# Edits to a minibinder against a Smittium culicis lipid transfer protein

The starting design was a helical minibinder of 80 residues, set against strands and a neighbouring loop of the phosphatidylglycerol/phosphatidylinositol transfer protein from Smittium culicis. All structures and outcomes described here were computed, and none was measured at the bench.

Target sequence: MRLGNAILSPKPVKVADSKSVPLNEIITDESDTDDLMNIISVTLDPSYPKRGINISIEGKAEIKETIESASAHVIAKYGFITLIDRMYDLCQLLEENSDIRCPIAPGFHEIKVNATLSSFIPPGWFTVVATAKRDADEKQIGKVVALVKF

Starting design: QSYFEKEFEEFMETVKELKEEGNTEGIKEEAEKFYEKLLAEVEDEEVKEELKKLYELFKESGGNLKILYAMFFVFLLFNQ

Here is the predicted structure of the unmutated complex.
């Protein structure tokens, strides 16, 4: 799981339609306008992930309300094969991978994560869908979709 | 390169040879041995269940080696 801690990537989807907003070559923002997070940017270096090579991920987002506790639902697929379909404690993932801690205050936040991708990633298309929600009321924080070919 | 990565490479070489020989029963035996070895190392029940689902899919597919590769990748994601 070296897809750069998809949970640390911010997300939105919204309104009359959920516009897919590309954030970079890989990640599309599918969050709702009413979601608690407004993603400003997600920058990858290198801009396209490569098997066995380090990738740096820098995310910037605006949080609209306090988030005391949150969960992320992550579905990862290799072609039609489901590899991951799990709920994660988002606060725990943030603690393990960043300086951000719950409760998350409203305002601007920035995360930078490095990961080295496995040399054993099989060739083909991968999709990752990550949806984060605040635990207290299940209000959506954000949603992103990653699509990458290795 | 971890212990299991080396084991997987050796396993795949063995399976390729068996496939060239047309030895489907040999492939099933080697795949089951490797699957059981991976399963024994996993403590997380959700990961065990995912590995089991992938192994069953491998068998249902008639031995599609891409599925075994995906299974090993899931193991690496959660056990390294």
């Amino acid at each position: 799981m070296r897809l750069g801690n998809a949970i640390l990537s911010p997300k939105p989807v919204k309104v009359a339609d959920s516009k897919s907003v590309p954030l970079n070559e890989i990640i599309t923002d599918e969050s709702d306008t009413d979601d608690l997070m407004n993603i400003i940017s997600v920058t990858l270096d290198p801009s396209y992930p490569k098997r066995g090579i380090n990738i740096s991920i820098e995310g910037k987002a605006e949080i609209k309300e306090t988030i005391e506790s949150a969960s992320a639902h992550v579905i990862a697929k290799y072609g039609f094969i489901t590899l991951i379909d799990r709920m994660y404690d988002l606060c725990q993932l943030l603690e393990e991978n960043s300086d951000i801690r719950c409760p998350i205050a409203p305002g601007f936040h920035e995360i930078k994560v490095n990961a080295t991708l496995s040399s054993f990633i099989p060739p083909g298309w991968f999709t990752v869908v990550a949806t984060a929600k605040r635990d207290a009321d299940e209000k959506q924080i954000g949603k992103v979709v990653a699509l990458v070919k290795f | 390169q971890s212990y299991f990565e080396k084991e997987f490479e050796e396993f795949m070489e063995t399976v390729k040879e068996l496939k060239e020989e047309g030895n489907t029963e040999g492939i099933k035996e080697e795949a089951e041995k490797f699957y059981e070895k991976l399963l024994a190392e996993v403590e997380d029940e959700e990961v065990k269940e995912e590995l089991k689902k992938l192994y069953e899919l491998f068998k249902e597919s008639g031995g599609n080696l891409k599925i075994l590769y995906a299974m090993f990748f899931v193991f690496l994601l959660f056990n390294q």

The binder's helix 4 lay across the site, meeting the target's Tyr78, Leu83, Ile84, Arg86 and Phe126 in the strands and Phe120, Ile121 and Pro122 in the loop. From helix 1, the binder's Glu5, Phe8 and Glu9 also gathered around the target's Phe120. The binder's Asp44 and Glu46 formed salt bridges with the target's Arg86. Each variant was made from, and compared with, the best design so far, called the incumbent.

1. Changing glutamate 9 to phenylalanine in helix 1 and alanine 70 to tryptophan in helix 4 sent computed binding sharply down. Glu9 had rested against the target's Phe120, and Ala70 against its Tyr78. The variant could not be placed reliably. Tryptophan may have been too large for the space alanine occupied, but either edit could have been responsible.

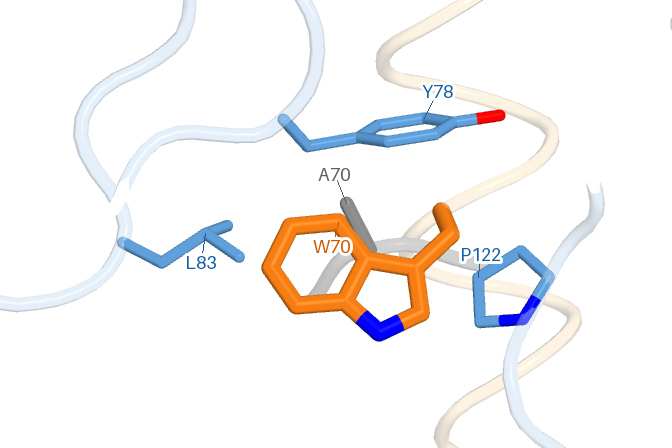
Alanine 70 to tryptophan, with the old side chain in gray, the new one in orange and the target's Tyr78, Leu83 and Pro122 in blue. The close-ups each come from a single predicted structure, whose polar contacts are dashed; a bond that most other predictions lack is treated as absent in the text.

2. With phenylalanine 73 changed to valine in helix 4, the variant ranked lower. The ring had reached the target's Leu83, Ile121, Pro122 and Phe126, and without it no dependable arrangement of the complex emerged. In this background, a short branched side chain probably left too much of that hydrophobic patch uncovered.

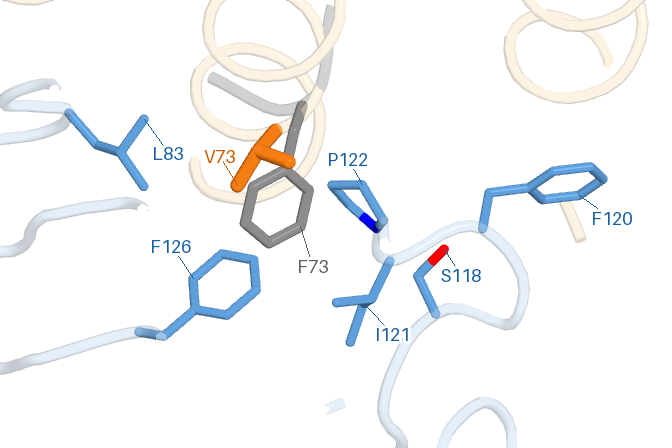
Phenylalanine 73 to valine, with the target's Leu83, Ile121, Pro122 and Phe126.

3. Tyrosine 69 to alanine, also in helix 4, gave a better predicted binder, which became the incumbent. Tyrosine had leaned on the target's Phe120 and Pro122, which alanine only grazed. Meanwhile the binder's Leu54 picked up the target's Leu83, and its Phe73 traded that residue for the target's Ser118. Removing the ring may have let the binder settle more comfortably against the loop.

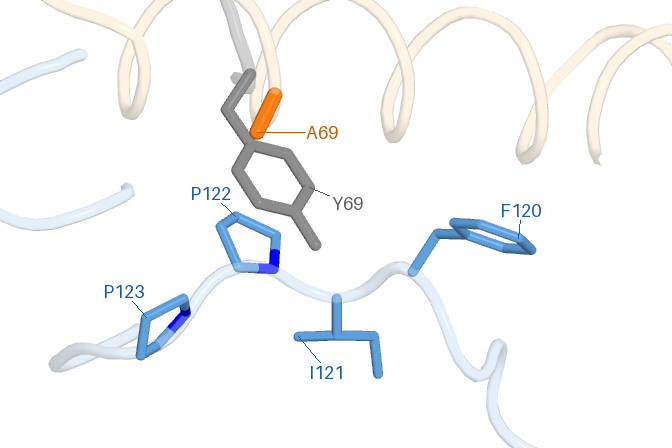
Tyrosine 69 to alanine, beside the target's Phe120, Ile121, Pro122 and Pro123.

4. Two edits in helix 3, glutamate 50 to threonine and leucine 57 to histidine, raised computed binding greatly and were carried forward. Both positions kept their target partners, Leu83 for position 50 and Ile81 for position 57, while the binder's Lys66 gained the target's Tyr78 and Pro123. An uncharged threonine plausibly suited a leucine neighbour better than a carboxylate did, though neither edit was tested alone.

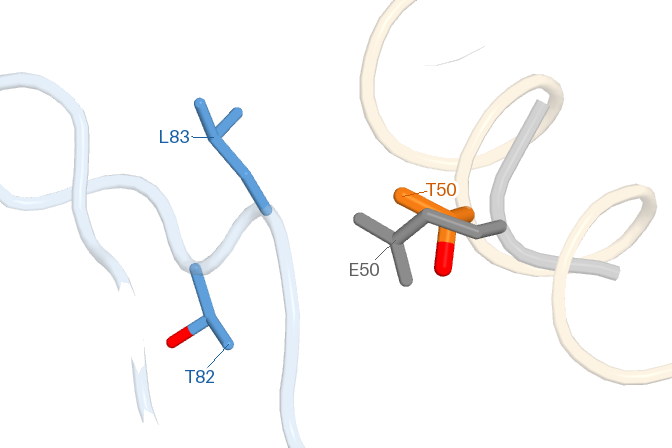
Glutamate 50 to threonine, with the target's Thr82 and Leu83.

5. Valine 47 to tyrosine in helix 3, with leucine 77 to isoleucine in helix 4, was predicted to destabilize the complex severely. Tyrosine only brushed the target's Arg86, as valine had, and position 77 lost its faint touch on the target's Ile84. The target's Pro122 passed from the binder's Phe73 to Ala69, and the binder's Thr50 left the target's Leu83. The added bulk seemed to earn nothing while nearby packing shifted.

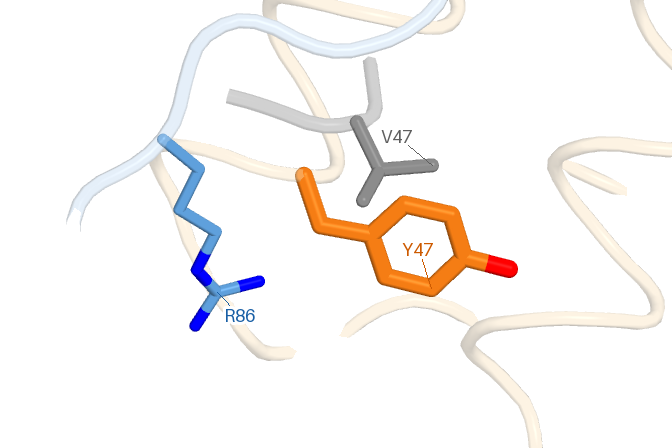
Valine 47 to tyrosine, near the target's Arg86.

6. Phenylalanine 73 to methionine made a poorer predicted binder. Methionine held the target's Ile121 and Phe126 but gave up its Ser118 and Pro122. The binder's Lys66 and Ala69 took up that proline, while its Thr50 and Leu76 lost the target's Leu83 and Phe120, respectively. A flexible hydrophobic chain apparently could not stand in for the broad ring.

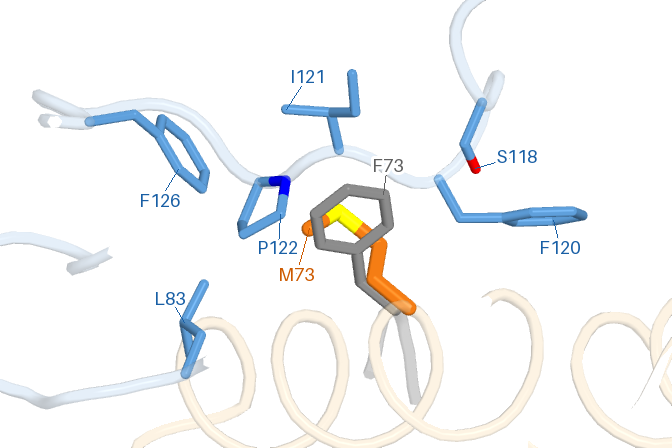
Phenylalanine 73 to methionine, among the target's Ser118, Ile121, Pro122 and Phe126.

7. The variant combining glutamate 5 to methionine in helix 1 with phenylalanine 72 to tryptophan in helix 4 ranked far lower. Both positions still met the target's Phe120, and the binder's Phe73 joined them, leaving the target's Phe126. The binder's Glu9 came off Phe120, and its Lys66 came off the target's Tyr78. Crowding around Phe120 may have displaced the other contacts.

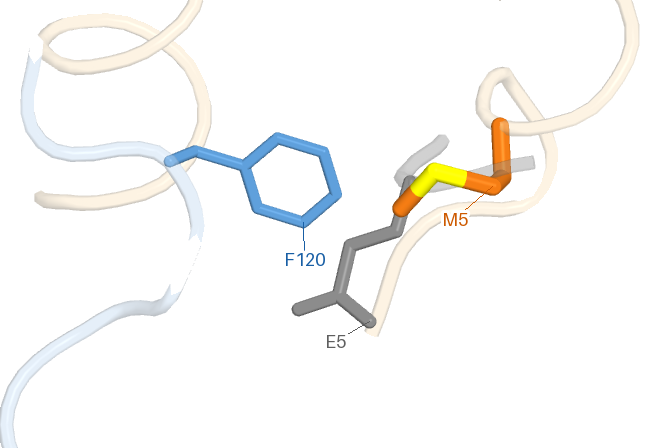
Glutamate 5 to methionine, next to the target's Phe120.

8. Aspartate 44 to glutamate in the loop before helix 3, with leucine 54 to isoleucine in that helix, was predicted to stabilize the complex, and this variant became the incumbent. Position 44 kept its salt bridge to the target's Arg86, and position 54 stayed on the target's Ile81 and Leu83. The binder's Glu46 now lay against Arg86 as well as pairing with its charge. The longer acid, a snugger hydrophobic fit or both could have helped.

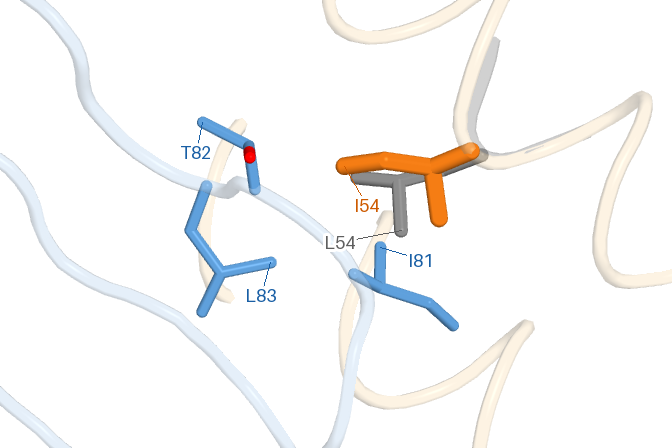
Leucine 54 to isoleucine, with the target's Ile81, Thr82 and Leu83.

9. After glutamate 5 was changed to asparagine and phenylalanine 72 to isoleucine, computed binding fell steeply. Both original side chains had touched the target's Phe120, whereas neither replacement kept a lasting hold on the target. The binder's Glu9 lost that ring too. The smaller residues probably opened up the cradle around it.

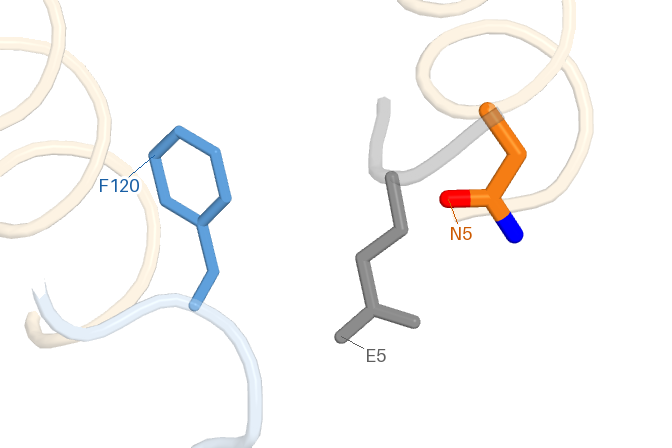
Glutamate 5 to asparagine, with the target's Phe120.

10. Valine 74 to serine and phenylalanine 78 to leucine, both in helix 4, left computed binding about level, so the incumbent stayed. Serine kept the contact with the target's Leu83 and added a hydrogen bond to its backbone. Leucine retained the target's Ile84 and Arg86, with a new backbone hydrogen bond to the latter. The binder's Glu46, however, lost Arg86, salt bridge included, which may have cancelled the gains.

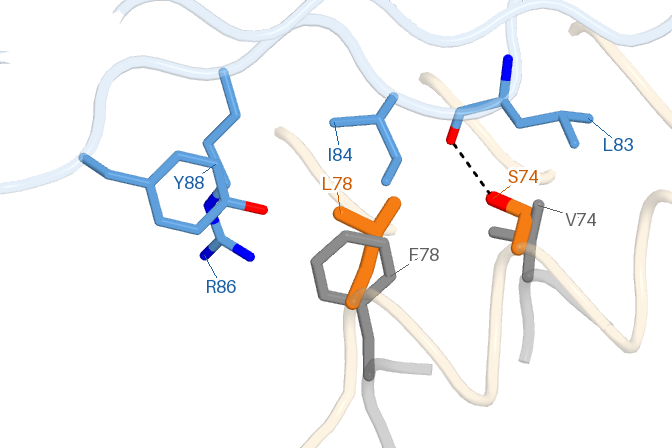
Valine 74 to serine and phenylalanine 78 to leucine, with the target's Leu83, Ile84, Arg86 and Tyr88.

11. A variant with lysine 66 to asparagine and leucine 77 to isoleucine, both in helix 4, ranked about the same and was not kept. Asparagine met the target's Tyr78 and Pro123 as lysine had, suggesting that the positive charge was dispensable. Isoleucine, like leucine, only skimmed the target's Ile84. Its tolerance here pointed to Tyr47 as the likelier problem in variant 5, although the backgrounds differed.

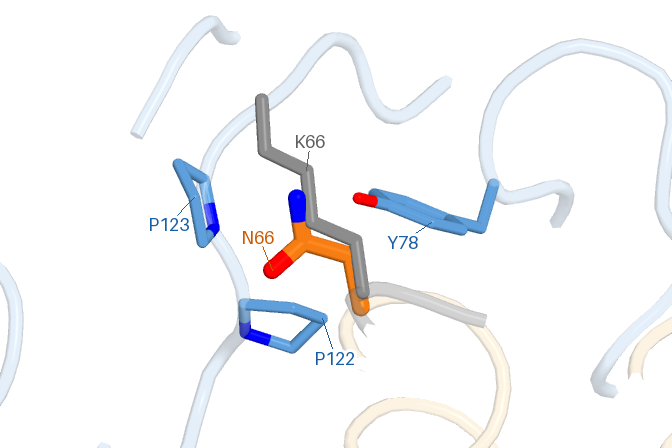
Lysine 66 to asparagine, beside the target's Tyr78, Pro122 and Pro123.

12. Glutamate 44 to tyrosine together with lysine 66 to isoleucine produced a much poorer predicted binder. Tyrosine gave up the salt bridge to the target's Arg86 and found no stable partner. Isoleucine kept the target's Tyr78 but missed its Pro123, and the binder's Ile54 slipped off the target's Ile81. The lost charge pair was a plausible cause, but could not be separated from the lost packing.

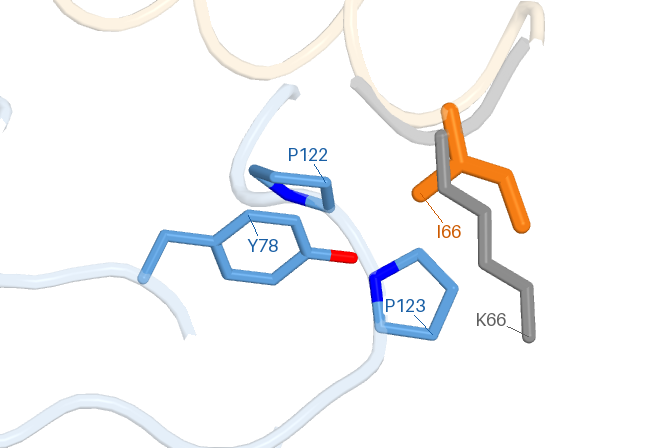
Lysine 66 to isoleucine, with the target's Tyr78, Pro122 and Pro123.

13. Glutamate 46 to aspartate, in helix 3, made little difference to computed binding, and the incumbent remained. The shorter acid no longer lay along the target's Arg86 but preserved the salt bridge. Charge appeared to matter more than length at this position.

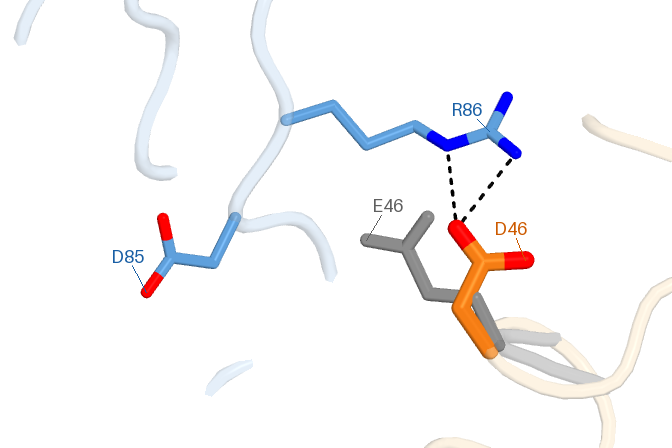
Glutamate 46 to aspartate, near the target's Asp85 and Arg86.

14. Phenylalanine 73 to valine, paired with leucine 76 to glutamine in the same helix, ranked alongside the incumbent without replacing it. On the target, valine kept Ser118 and Ile121, gained Phe120 and lost Pro122 and Phe126. Glutamine exchanged leucine's contact with Phe120 for a hydrogen bond to Ser118, and the binder's Lys66 and Ala69 covered Pro122. Since valine alone had ranked lower in variant 2, the glutamine or the intervening edits may have compensated.

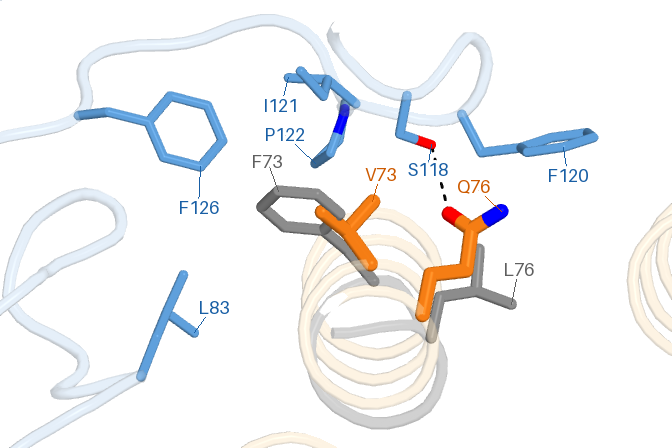
Phenylalanine 73 to valine and leucine 76 to glutamine, with the target's Ser118, Phe120, Ile121, Pro122 and Phe126.

15. Alanine 69 to leucine and valine 74 to proline drove computed binding far down. Ala69 had lightly touched the target's Phe120 and Pro122, and Val74 had sat against its Leu83, but the variant found no trustworthy placement. Proline, which lacks a backbone amide hydrogen, may have distorted helix 4, and leucine restored bulk where trimming had helped.

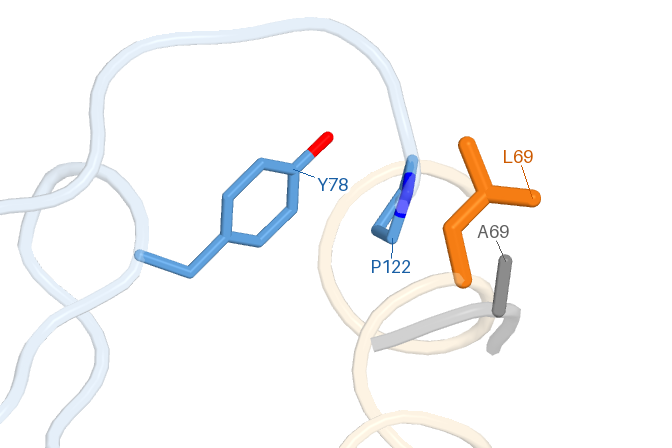
Alanine 69 to leucine, with the target's Tyr78 and Pro122.

16. Returning glutamate 44 to aspartate while changing leucine 77 to phenylalanine was predicted to destabilize the complex. The salt bridge to the target's Arg86 survived, and the new ring made fuller contact with its Ile84. However, the binder's Glu46 no longer lay against Arg86, and its Phe73 lost the target's Phe126 and ceded the target's Pro122 to Ala69. Those losses seemed to outweigh the new contact.

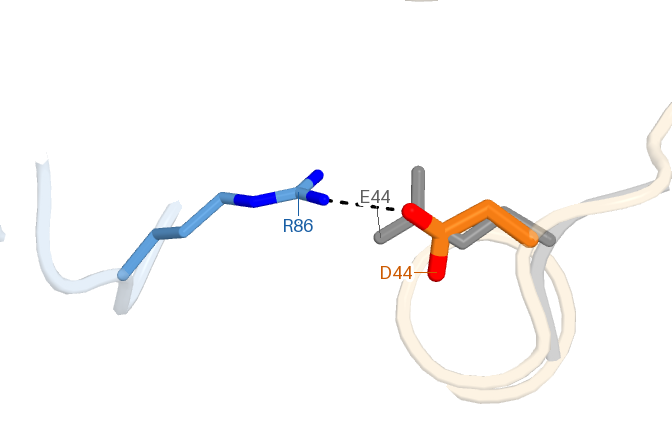
Glutamate 44 to aspartate, beside the target's Arg86.

17. With phenylalanine 73 to glutamine and leucine 77 to aspartate, the variant ranked far lower. Phe73 had spanned the target's Ser118, Ile121, Pro122 and Phe126, and Leu77 had just reached its Ile84. The new complex was too uncertain for contacts to be read. An amide and a carboxylate were probably poor partners for this largely hydrophobic surface.

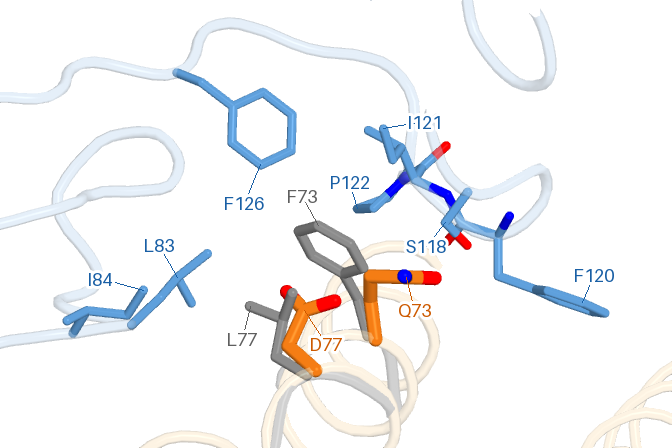
Phenylalanine 73 to glutamine and leucine 77 to aspartate, laid onto the earlier design's pose, with the target's Ile84, Ser118, Ile121, Pro122 and Phe126.

The best design overall was variant 8, which ranked far above the start and had a confidently predicted interface. It carried tyrosine 69 to alanine, glutamate 50 to threonine, leucine 57 to histidine, aspartate 44 to glutamate and leucine 54 to isoleucine.

Final design: QSYFEKEFEEFMETVKELKEEGNTEGIKEEAEKFYEKLLAEVEEEEVKETLKKIYEHFKESGGNLKILAAMFFVFLLFNQ

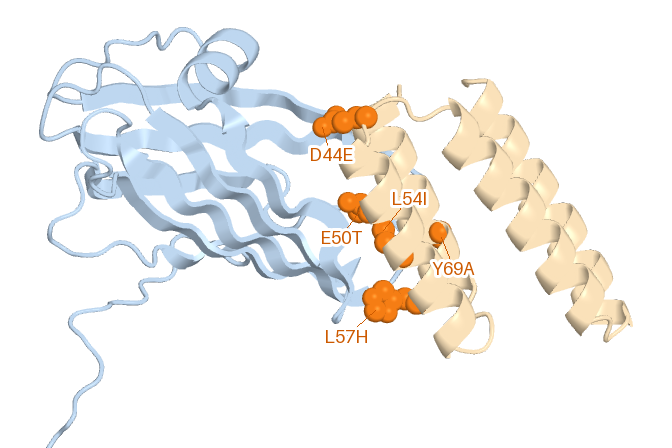
The final complex, with the target in pale blue, the binder in pale orange and the side chains that differ from the start as orange spheres.

Against this target, the predictions favored a closely fitted, mostly hydrophobic face with acids at one edge. The binder's Phe73 was the preferred cover for the target's Ile121, Pro122 and Phe126, with valine keeping pace only in a variant that also carried Gln76. The binder's Glu5, Phe8, Glu9, Phe72 and Leu76 cradled the target's Phe120, and position 69 did best as a small alanine. Along the strands, the binder's Ile54, His57, Ile67, Val74 and Phe78 covered the target's Ile81, Leu83 and Ile84, while its Lys66 and Ala70 met the target's Tyr78. Acids at binder positions 44 and 46 suited the target's Arg86, with either length serving at 46.

The predictions disfavored variants that resized binder positions 5 and 72, added bulk at 47, 69, 70 or 77, removed the acid at 44, put proline in helix 4 or made both 73 and 77 polar. Most of these cautions came from paired edits, so they applied more firmly to the combinations than to any single residue.